Scientist: The target is a DUF493 domain-containing protein from an unclassified Helicobacter: MNDEKKIEYPCVWEYKIFTSDKDYVLKEIANLSSEIKILSSDRQSKNGKYTVIDTSLHVENEEERNSMFTKLRSLKEVHLVI

The starting nanobody, numbered sequentially along its chain, is: QVQLQESGGGLVQAGGSLRLSCAVSGSSVKWLQVDWYRQAPGKQRELVASLNSVGNTAYADSVKGRFTITRDNAKNTVYLQMNSLKPEDTAVYYCHAIIIRDLEDLEPYDYWGQGTQVTVSS

Predicted complex (target, then binder):
Amino acid sequence: MNDEKKIEYPCVWEYKIFTSDKDYVLKEIANLSSEIKILSSDRQSKNGKYTVIDTSLHVENEEERNSMFTKLRSLKEVHLVI
Amino acid sequence: QVQLQESGGGLVQAGGSLRLSCAVSGSSVKWLQVDWYRQAPGKQRELVASLNSVGNTAYADSVKGRFTITRDNAKNTVYLQMNSLKPEDTAVYYCHAIIIRDLEDLEPYDYWGQGTQVTVSS
């Protein structure tokens, strides 16, 4: 079963970023893009090990969505992006 | 308990292809972020490719256009197709997975495979 759904573009895509160093990652996100929005930066995983930063970005196509995913996933101190 | 078993490594001539497999047990692969990392002797481990549970993909610049990460839910397996291999691709390749087991707690758990050697001869 293919679990990937069709995504209609343009759209607003949300990335959830798990990090143990929120301040560093927020600074790096600002350096990566002036267009990405921070929706929340105060949620924590159950054991408090990670902060979950909720973000959104308007994307025109799959290439833009994956380009930003690549940048976020490649940041130091980022554990998981979903 | 999630377990990862890598296969498909070996010796191949430059310009050749290999497909690495990461077989997953203990969870459906569709709920995972799966990464491929590699580590060459004397170098730090580096991210090669990533595929998350919502279908986003990422590739290191050094492999973009040559490597493709895919997921086969029926076989519960993630693949790394490696084409146009170069001697600098020689490394131990590791499968890495992250799962959030409970949507209410948002707690990620990490799992690593043991690694598979890829050697590209000139």
């Amino acid at each position: 079963m293919n679990d990937e759904k069709k995504i209609e573009y343009p759209c607003v895509w949300e990335y959830k970023i798990f990090t143990s160093d929120k301040d560093y990652v927020l600074k790096e996100i600002a350096n990566l893009s002036s267009e990405i929005k921070i929706l929340s930066s105060d949620r924590q995983s159950k054991n408090g090990k990670y902060t979950v930063i909720d973000t959104s970005l308007h994307v025109e196509n799959e290439e833009e969505r994956n380009s930003m995913f690549t940048k976020l996933r490649s940041l130091k101190e980022v554990h998981l992006v979903i | 308990q999630v377990q990862l078993q890598e296969s498909g490594g070996g010796l191949v001539q430059a310009g050749g292809s290999l497909r690495l497999s990461c077989a997953v047990s203990g969870s459906s692969v569709k709920w995972l972020q799966v990464d491929w990392y590699r580590q060459a002797p004397g170098k730090q481990r580096e991210l090669v490719a990533s595929l998350n549970s919502v279908g986003n993909t990422a590739y290191a610049d050094s492999v973009k256009g040559r490597f493709t990460i895919t997921r086969d839910n029926a076989k519960n397996t993630v693949y790394l197709q490696m084409n146009s291999l170069k001697p600098e691709d020689t490394a131990v390749y590791y499968c890495h997975a992250i799962i959030i087991r409970d949507l209410e707690d948002l707690e990620p758990y990490d799992y690593w495979g043991q690694g598979t050697q890829v050697t590209v001869s000139s």

Colleague: Every structure and binding effect here is computed, not measured.

Scientist: What verdict would you give S28->D + D110->H for binding?

Colleague: Neutral; predicted binding is flat, so neither is kept. Position 28, in CDR1, makes no lasting contact either way. In CDR3, histidine trades aspartate's hydrogen bond to target H79 for one to target Y50, and some neighbouring contacts fade.

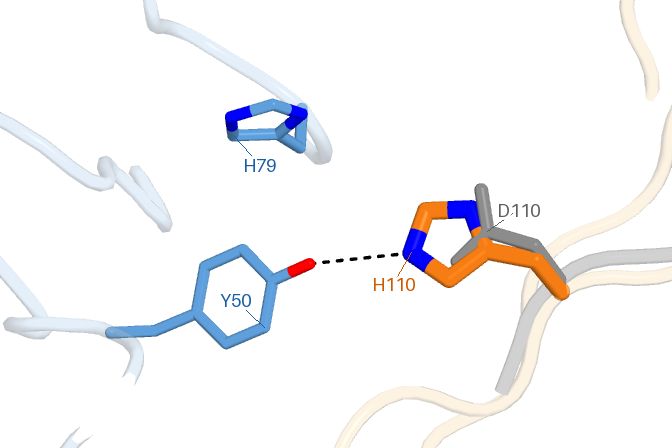
D110->H beside target Y50 and H79, with the old side chain gray, the new one orange and target residues blue. The close-ups each come from a single predicted structure, whose polar contacts are dashed; the discussion ignores those that don't recur across predictions.

Scientist: Is Y59->F + I100->L likely to be harmful?

Colleague: No, it's predicted to be beneficial, and becomes the working design. CDR2 position 59 only grazes target T70, before and after. In CDR3, leucine keeps isoleucine's contact with target F18 but reaches I82 instead of L80, perhaps fitting that hydrophobic surface better. This round can't separate the changes.

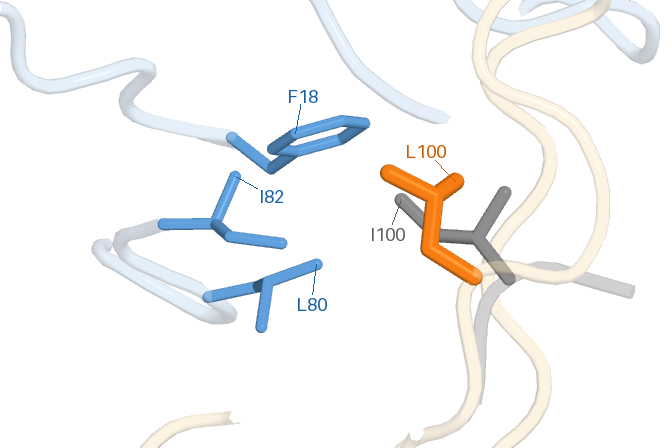
I100->L with target F18, L80 and I82.

Scientist: Does L32->M + N56->L undermine what the working design does well?

Colleague: No, it's predicted to build on it, and both carry forward. CDR1 position 32 has no lasting contact either way. In CDR2, asparagine hydrogen-bonded to target R65 and touched F69. Leucine gives up the bond but lies against target Y15, R65, N66 and F69, plausibly burying more surface.

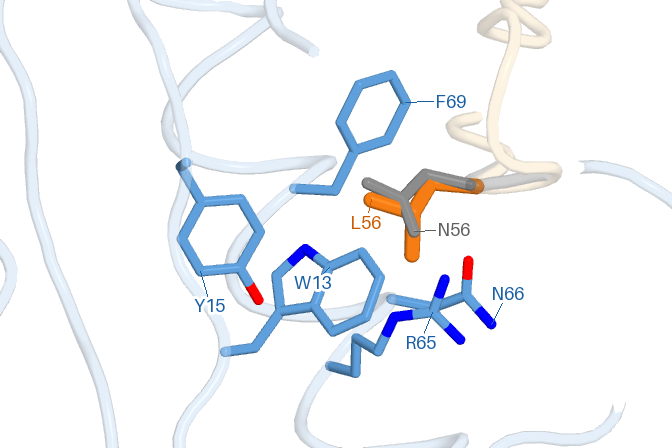
N56->L with target W13, Y15, R65, N66 and F69.

Scientist: Would D110->H alone help or hurt?

Colleague: Neither, really, in the prediction, so aspartate stays. It has no stable contact by now, and histidine again bonds to target Y50. An extra hydrogen bond may simply replace one to water.

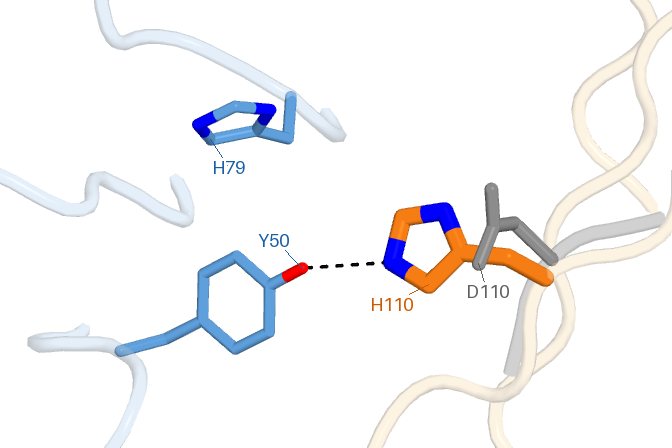
D110->H with target Y50 and H79.

Scientist: Is L56->N + E107->T an upgrade?

Colleague: No, it's a predicted sideways move, and isn't kept. Asparagine regains its bond to target R65 but covers less surface. In CDR3, the shorter threonine loses glutamate's bonds to target S45 and the N47 backbone. The contacts don't explain why those losses are tolerated.

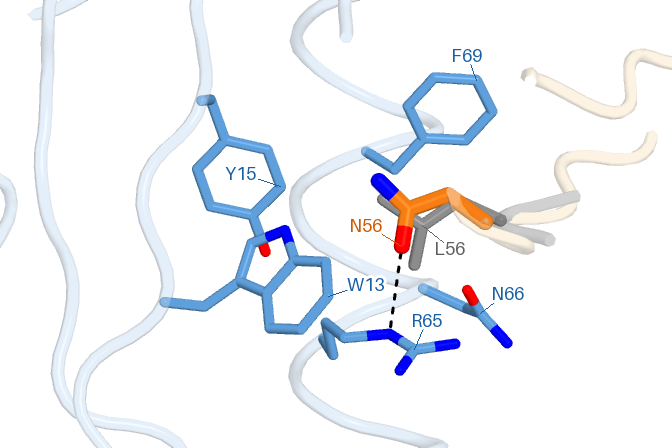
L56->N with target W13, Y15, R65, N66 and F69.

Scientist: How does L56->T + A58->P affect the favourability of binding?

Colleague: It falls sharply in the prediction, so both are dropped. Leucine covered the patch around target F69, and alanine sat against F69 and T70; now no reliable binding arrangement emerges. Proline might distort CDR2, or threonine might be too short.

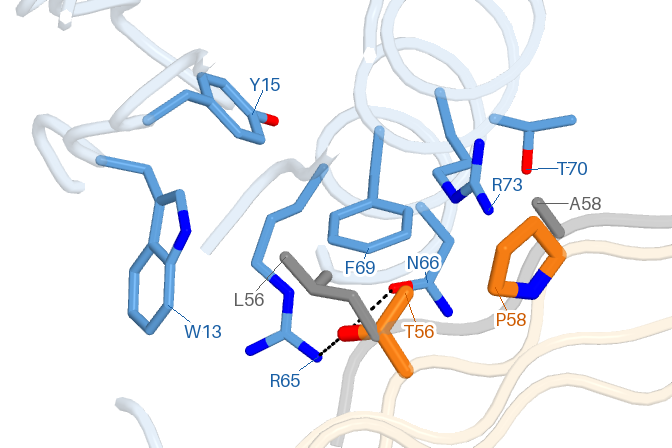
L56->T + A58->P with target W13, Y15, R65, N66, F69, T70 and R73.

Scientist: What's your verdict on F59->I?

Colleague: Neutral; predicted binding holds level, and phenylalanine stays. Both side chains only skim target T70, so there is little direct contact to alter.

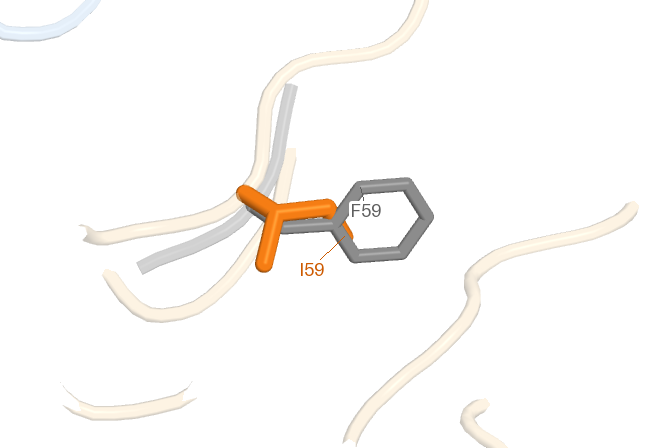
F59->I, with no target residue close enough to draw.

Scientist: Is T57->L + D105->W likely to do harm?

Colleague: Yes, severe harm is predicted, and neither is kept. CDR2 position 57 retains its backbone bond to target N66 and adds one to T70. In CDR3, tryptophan preserves aspartate's backbone pairing and contact with target K46. Binder L106 loses touch with target V52, but that hardly explains so large a drop.

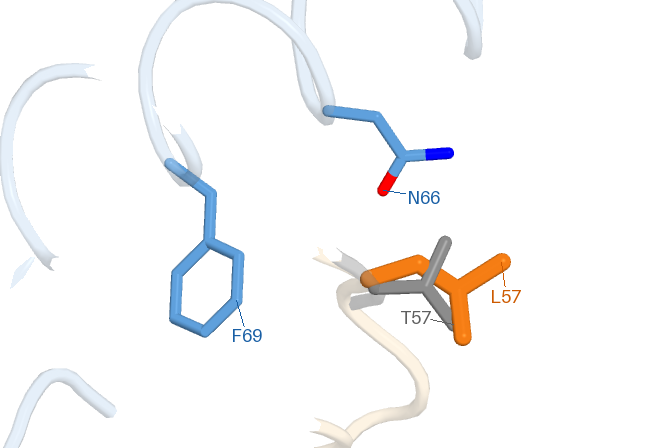
T57->L with target N66 and F69.

Scientist: Does D105->L undermine the working design?

Colleague: No, it's predicted to keep pace, though aspartate stays. Leucine lets go of target K46, while binder E107 settles against that lysine and loses its bond to target S45. This loop seems able to rearrange at little cost.

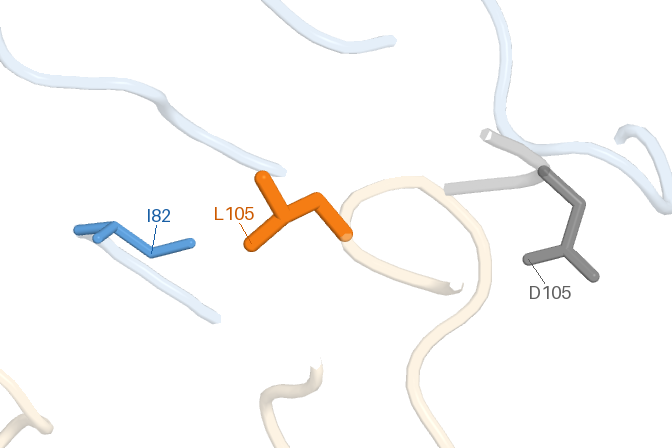
D105->L, with the old binder laid onto the new pose and target I82 drawn.

Scientist: Would P108->F + D110->G help or hurt?

Colleague: Hurt, and badly, by the prediction, so both are discarded. Phenylalanine keeps proline's contacts with target F18 and Y50 and adds H79. Position 110 stays out of steady contact, and binder E107 loses its bond to target S45. Removing a rigid proline while adding a flexible glycine may loosen CDR3.

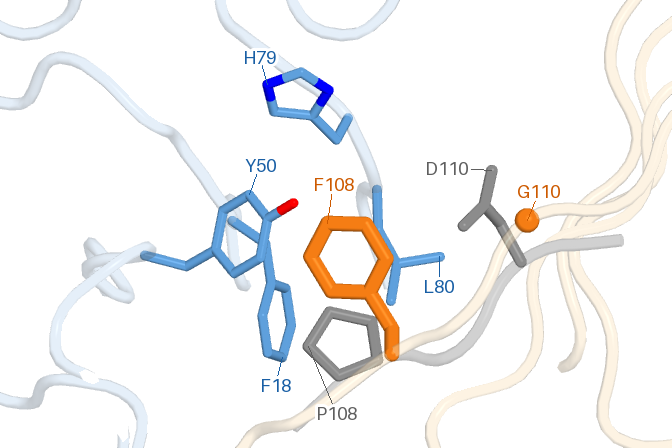
P108->F + D110->G with target F18, Y50, H79 and L80.

Scientist: Is F59->Y an upgrade?

Colleague: Yes, it's a predicted upgrade, and the original tyrosine returns to the working design. Either ring merely brushes target T70, so contacts don't explain it. It does suggest that I100->L supplied the gain when those positions changed together.

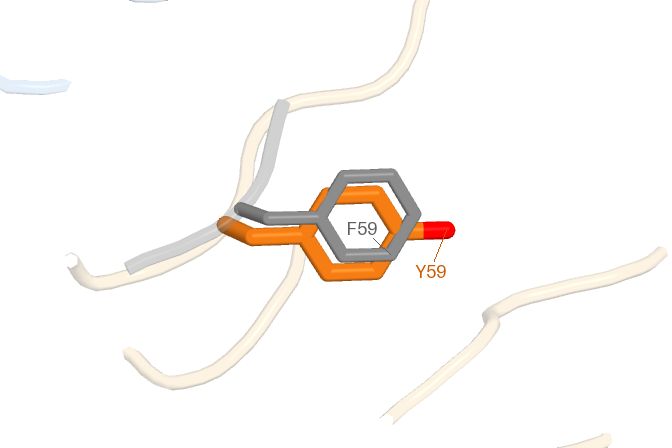
F59->Y, with no target residue near enough to show.

Scientist: What does N52->V do to the favourability of binding?

Colleague: Predicted favourability plunges, so asparagine stays. This CDR2 residue rested against target F69 and hydrogen-bonded to the V81 backbone. Valine's side chain can't make that bond, which may be why no dependable pose is found.

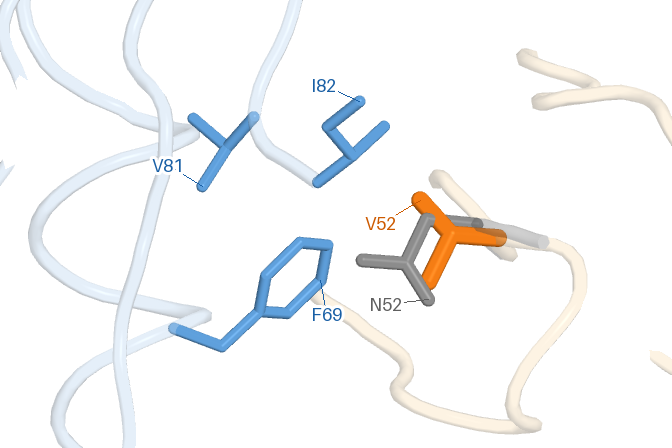
N52->V with target F69, V81 and I82.

Scientist: How would you judge S50->T?

Colleague: Neutral; predicted binding is unchanged, and serine stays. In CDR2, serine touches and hydrogen-bonds to target R73. Threonine keeps the touch, loses the bond and reaches target F69, apparently an even trade.

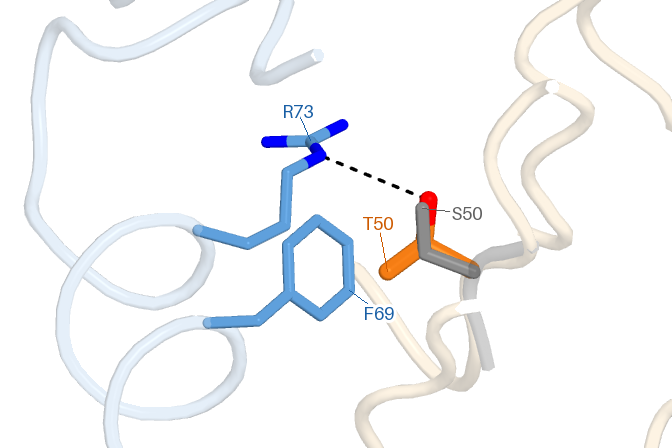
S50->T with target F69 and R73.

Scientist: Is L56->N by itself likely to be harmful?

Colleague: Yes, it's predicted to be harmful, so leucine remains. Leucine touches target R65, N66 and F69, whereas asparagine keeps only F69, and binder Q33 and S50 lose interactions with target R73. That supports a hydrophobic side chain here, although the same change was tolerated alongside E107->T in an earlier background.

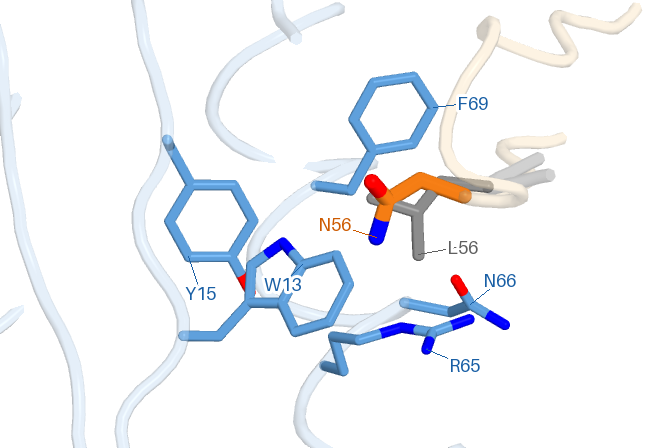
L56->N alone, with target W13, Y15, R65, N66 and F69.

Scientist: Does I98->M undermine what already works?

Colleague: No, it's predicted to build on it, and joins the working design. In CDR3, isoleucine was touching target L80; methionine reaches H79 as well. Its longer, flexible chain probably follows that surface more closely.

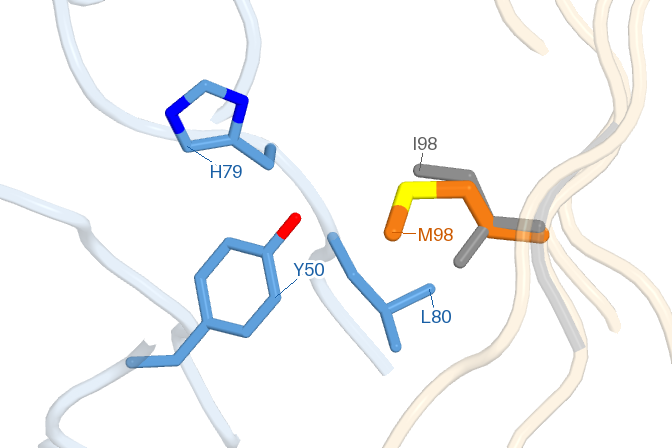
I98->M with target Y50, H79 and L80.

Scientist: Would M98->D help or hurt?

Colleague: It's predicted to hurt greatly, so methionine stays. Aspartate scarcely reaches target H79 and L80. It likely both leaves a gap and puts a charge where nonpolar contact is preferred.

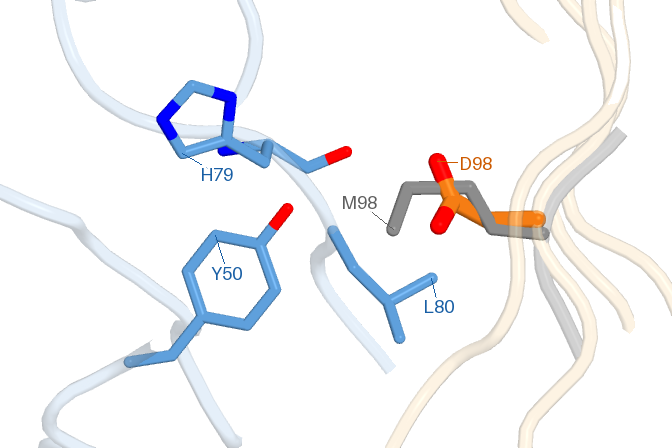
M98->D with target Y50, H79 and L80.

Scientist: Is S53->Y an upgrade?

Colleague: No, it's a large predicted downgrade, and is dropped. This CDR2 serine only grazes target D3 and I82, while tyrosine presses against I82. The added contact doesn't explain the loss, though the ring may crowd the loop.

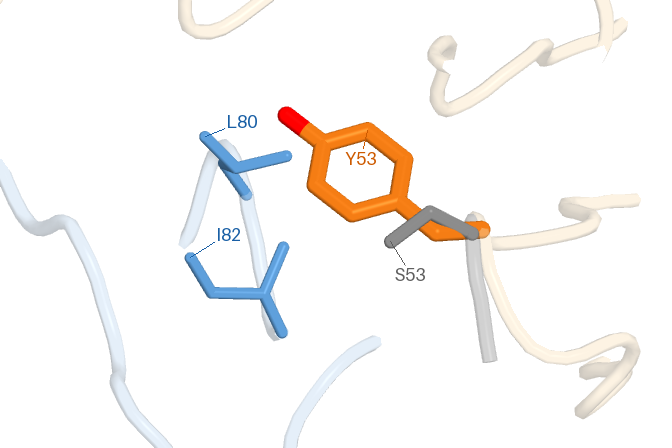
S53->Y with target L80 and I82.

Scientist: How is the favourability of binding affected by V54->Y + L56->N?

Colleague: It drops steeply in the prediction, and neither is kept. In CDR2, valine skimmed target W13 and R65; tyrosine contacts W13 and I82, and its backbone bonds to R65. Asparagine trades leucine's broad coverage for a bond to target N66, retaining F69. L56->N was unfavourable alone, and tyrosine's bulk may compound that.

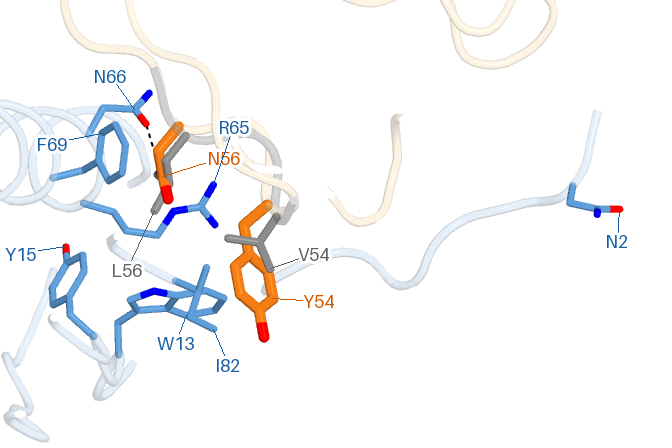
V54->Y + L56->N with target N2, W13, Y15, R65, N66, F69 and I82.

Scientist: Which design comes out best overall?

Colleague: The one carrying L32->M + N56->L + I98->M + I100->L, with a confidently modelled interface and far better predicted binding than the start: QVQLQESGGGLVQAGGSLRLSCAVSGSSVKWMQVDWYRQAPGKQRELVASLNSVGLTAYADSVKGRFTITRDNAKNTVYLQMNSLKPEDTAVYYCHAMILRDLEDLEPYDYWGQGTQVTVSS

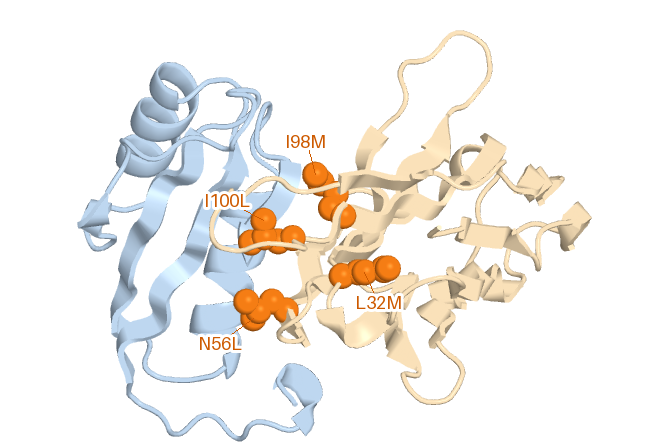
The whole final complex, with the target pale blue, the binder pale orange and side chains that differ from the start as orange spheres.

Scientist: What does this target want from a binder?

Colleague: The predictions favour flexible or medium-sized hydrophobic side chains around a polar core. Binder L56 covers target R65, N66 and F69, M98 meets target H79 and L80, and L100 meets target F18 and I82. Binder L106 and P108 also close around target F18.

In that core, binder N52 bonds to the target V81 backbone and appears important. Binder Q33 bonds to the target backbone too, while binder D35 forms a salt bridge with target R73 and binder Y37 hydrogen-bonds to it, though those three are never varied. Tyrosine is preferred at binder position 59, for unclear reasons, while 50, 105 and 110 tolerate some change.

The predictions argue against aspartate at binder position 98, valine at 52 and a bulky ring at 53. They also disfavour the pairs that add proline to CDR2, remove it from CDR3, or enlarge 54, 57 or 105, without isolating the culprits. Extra contacts alone don't ensure better predicted binding.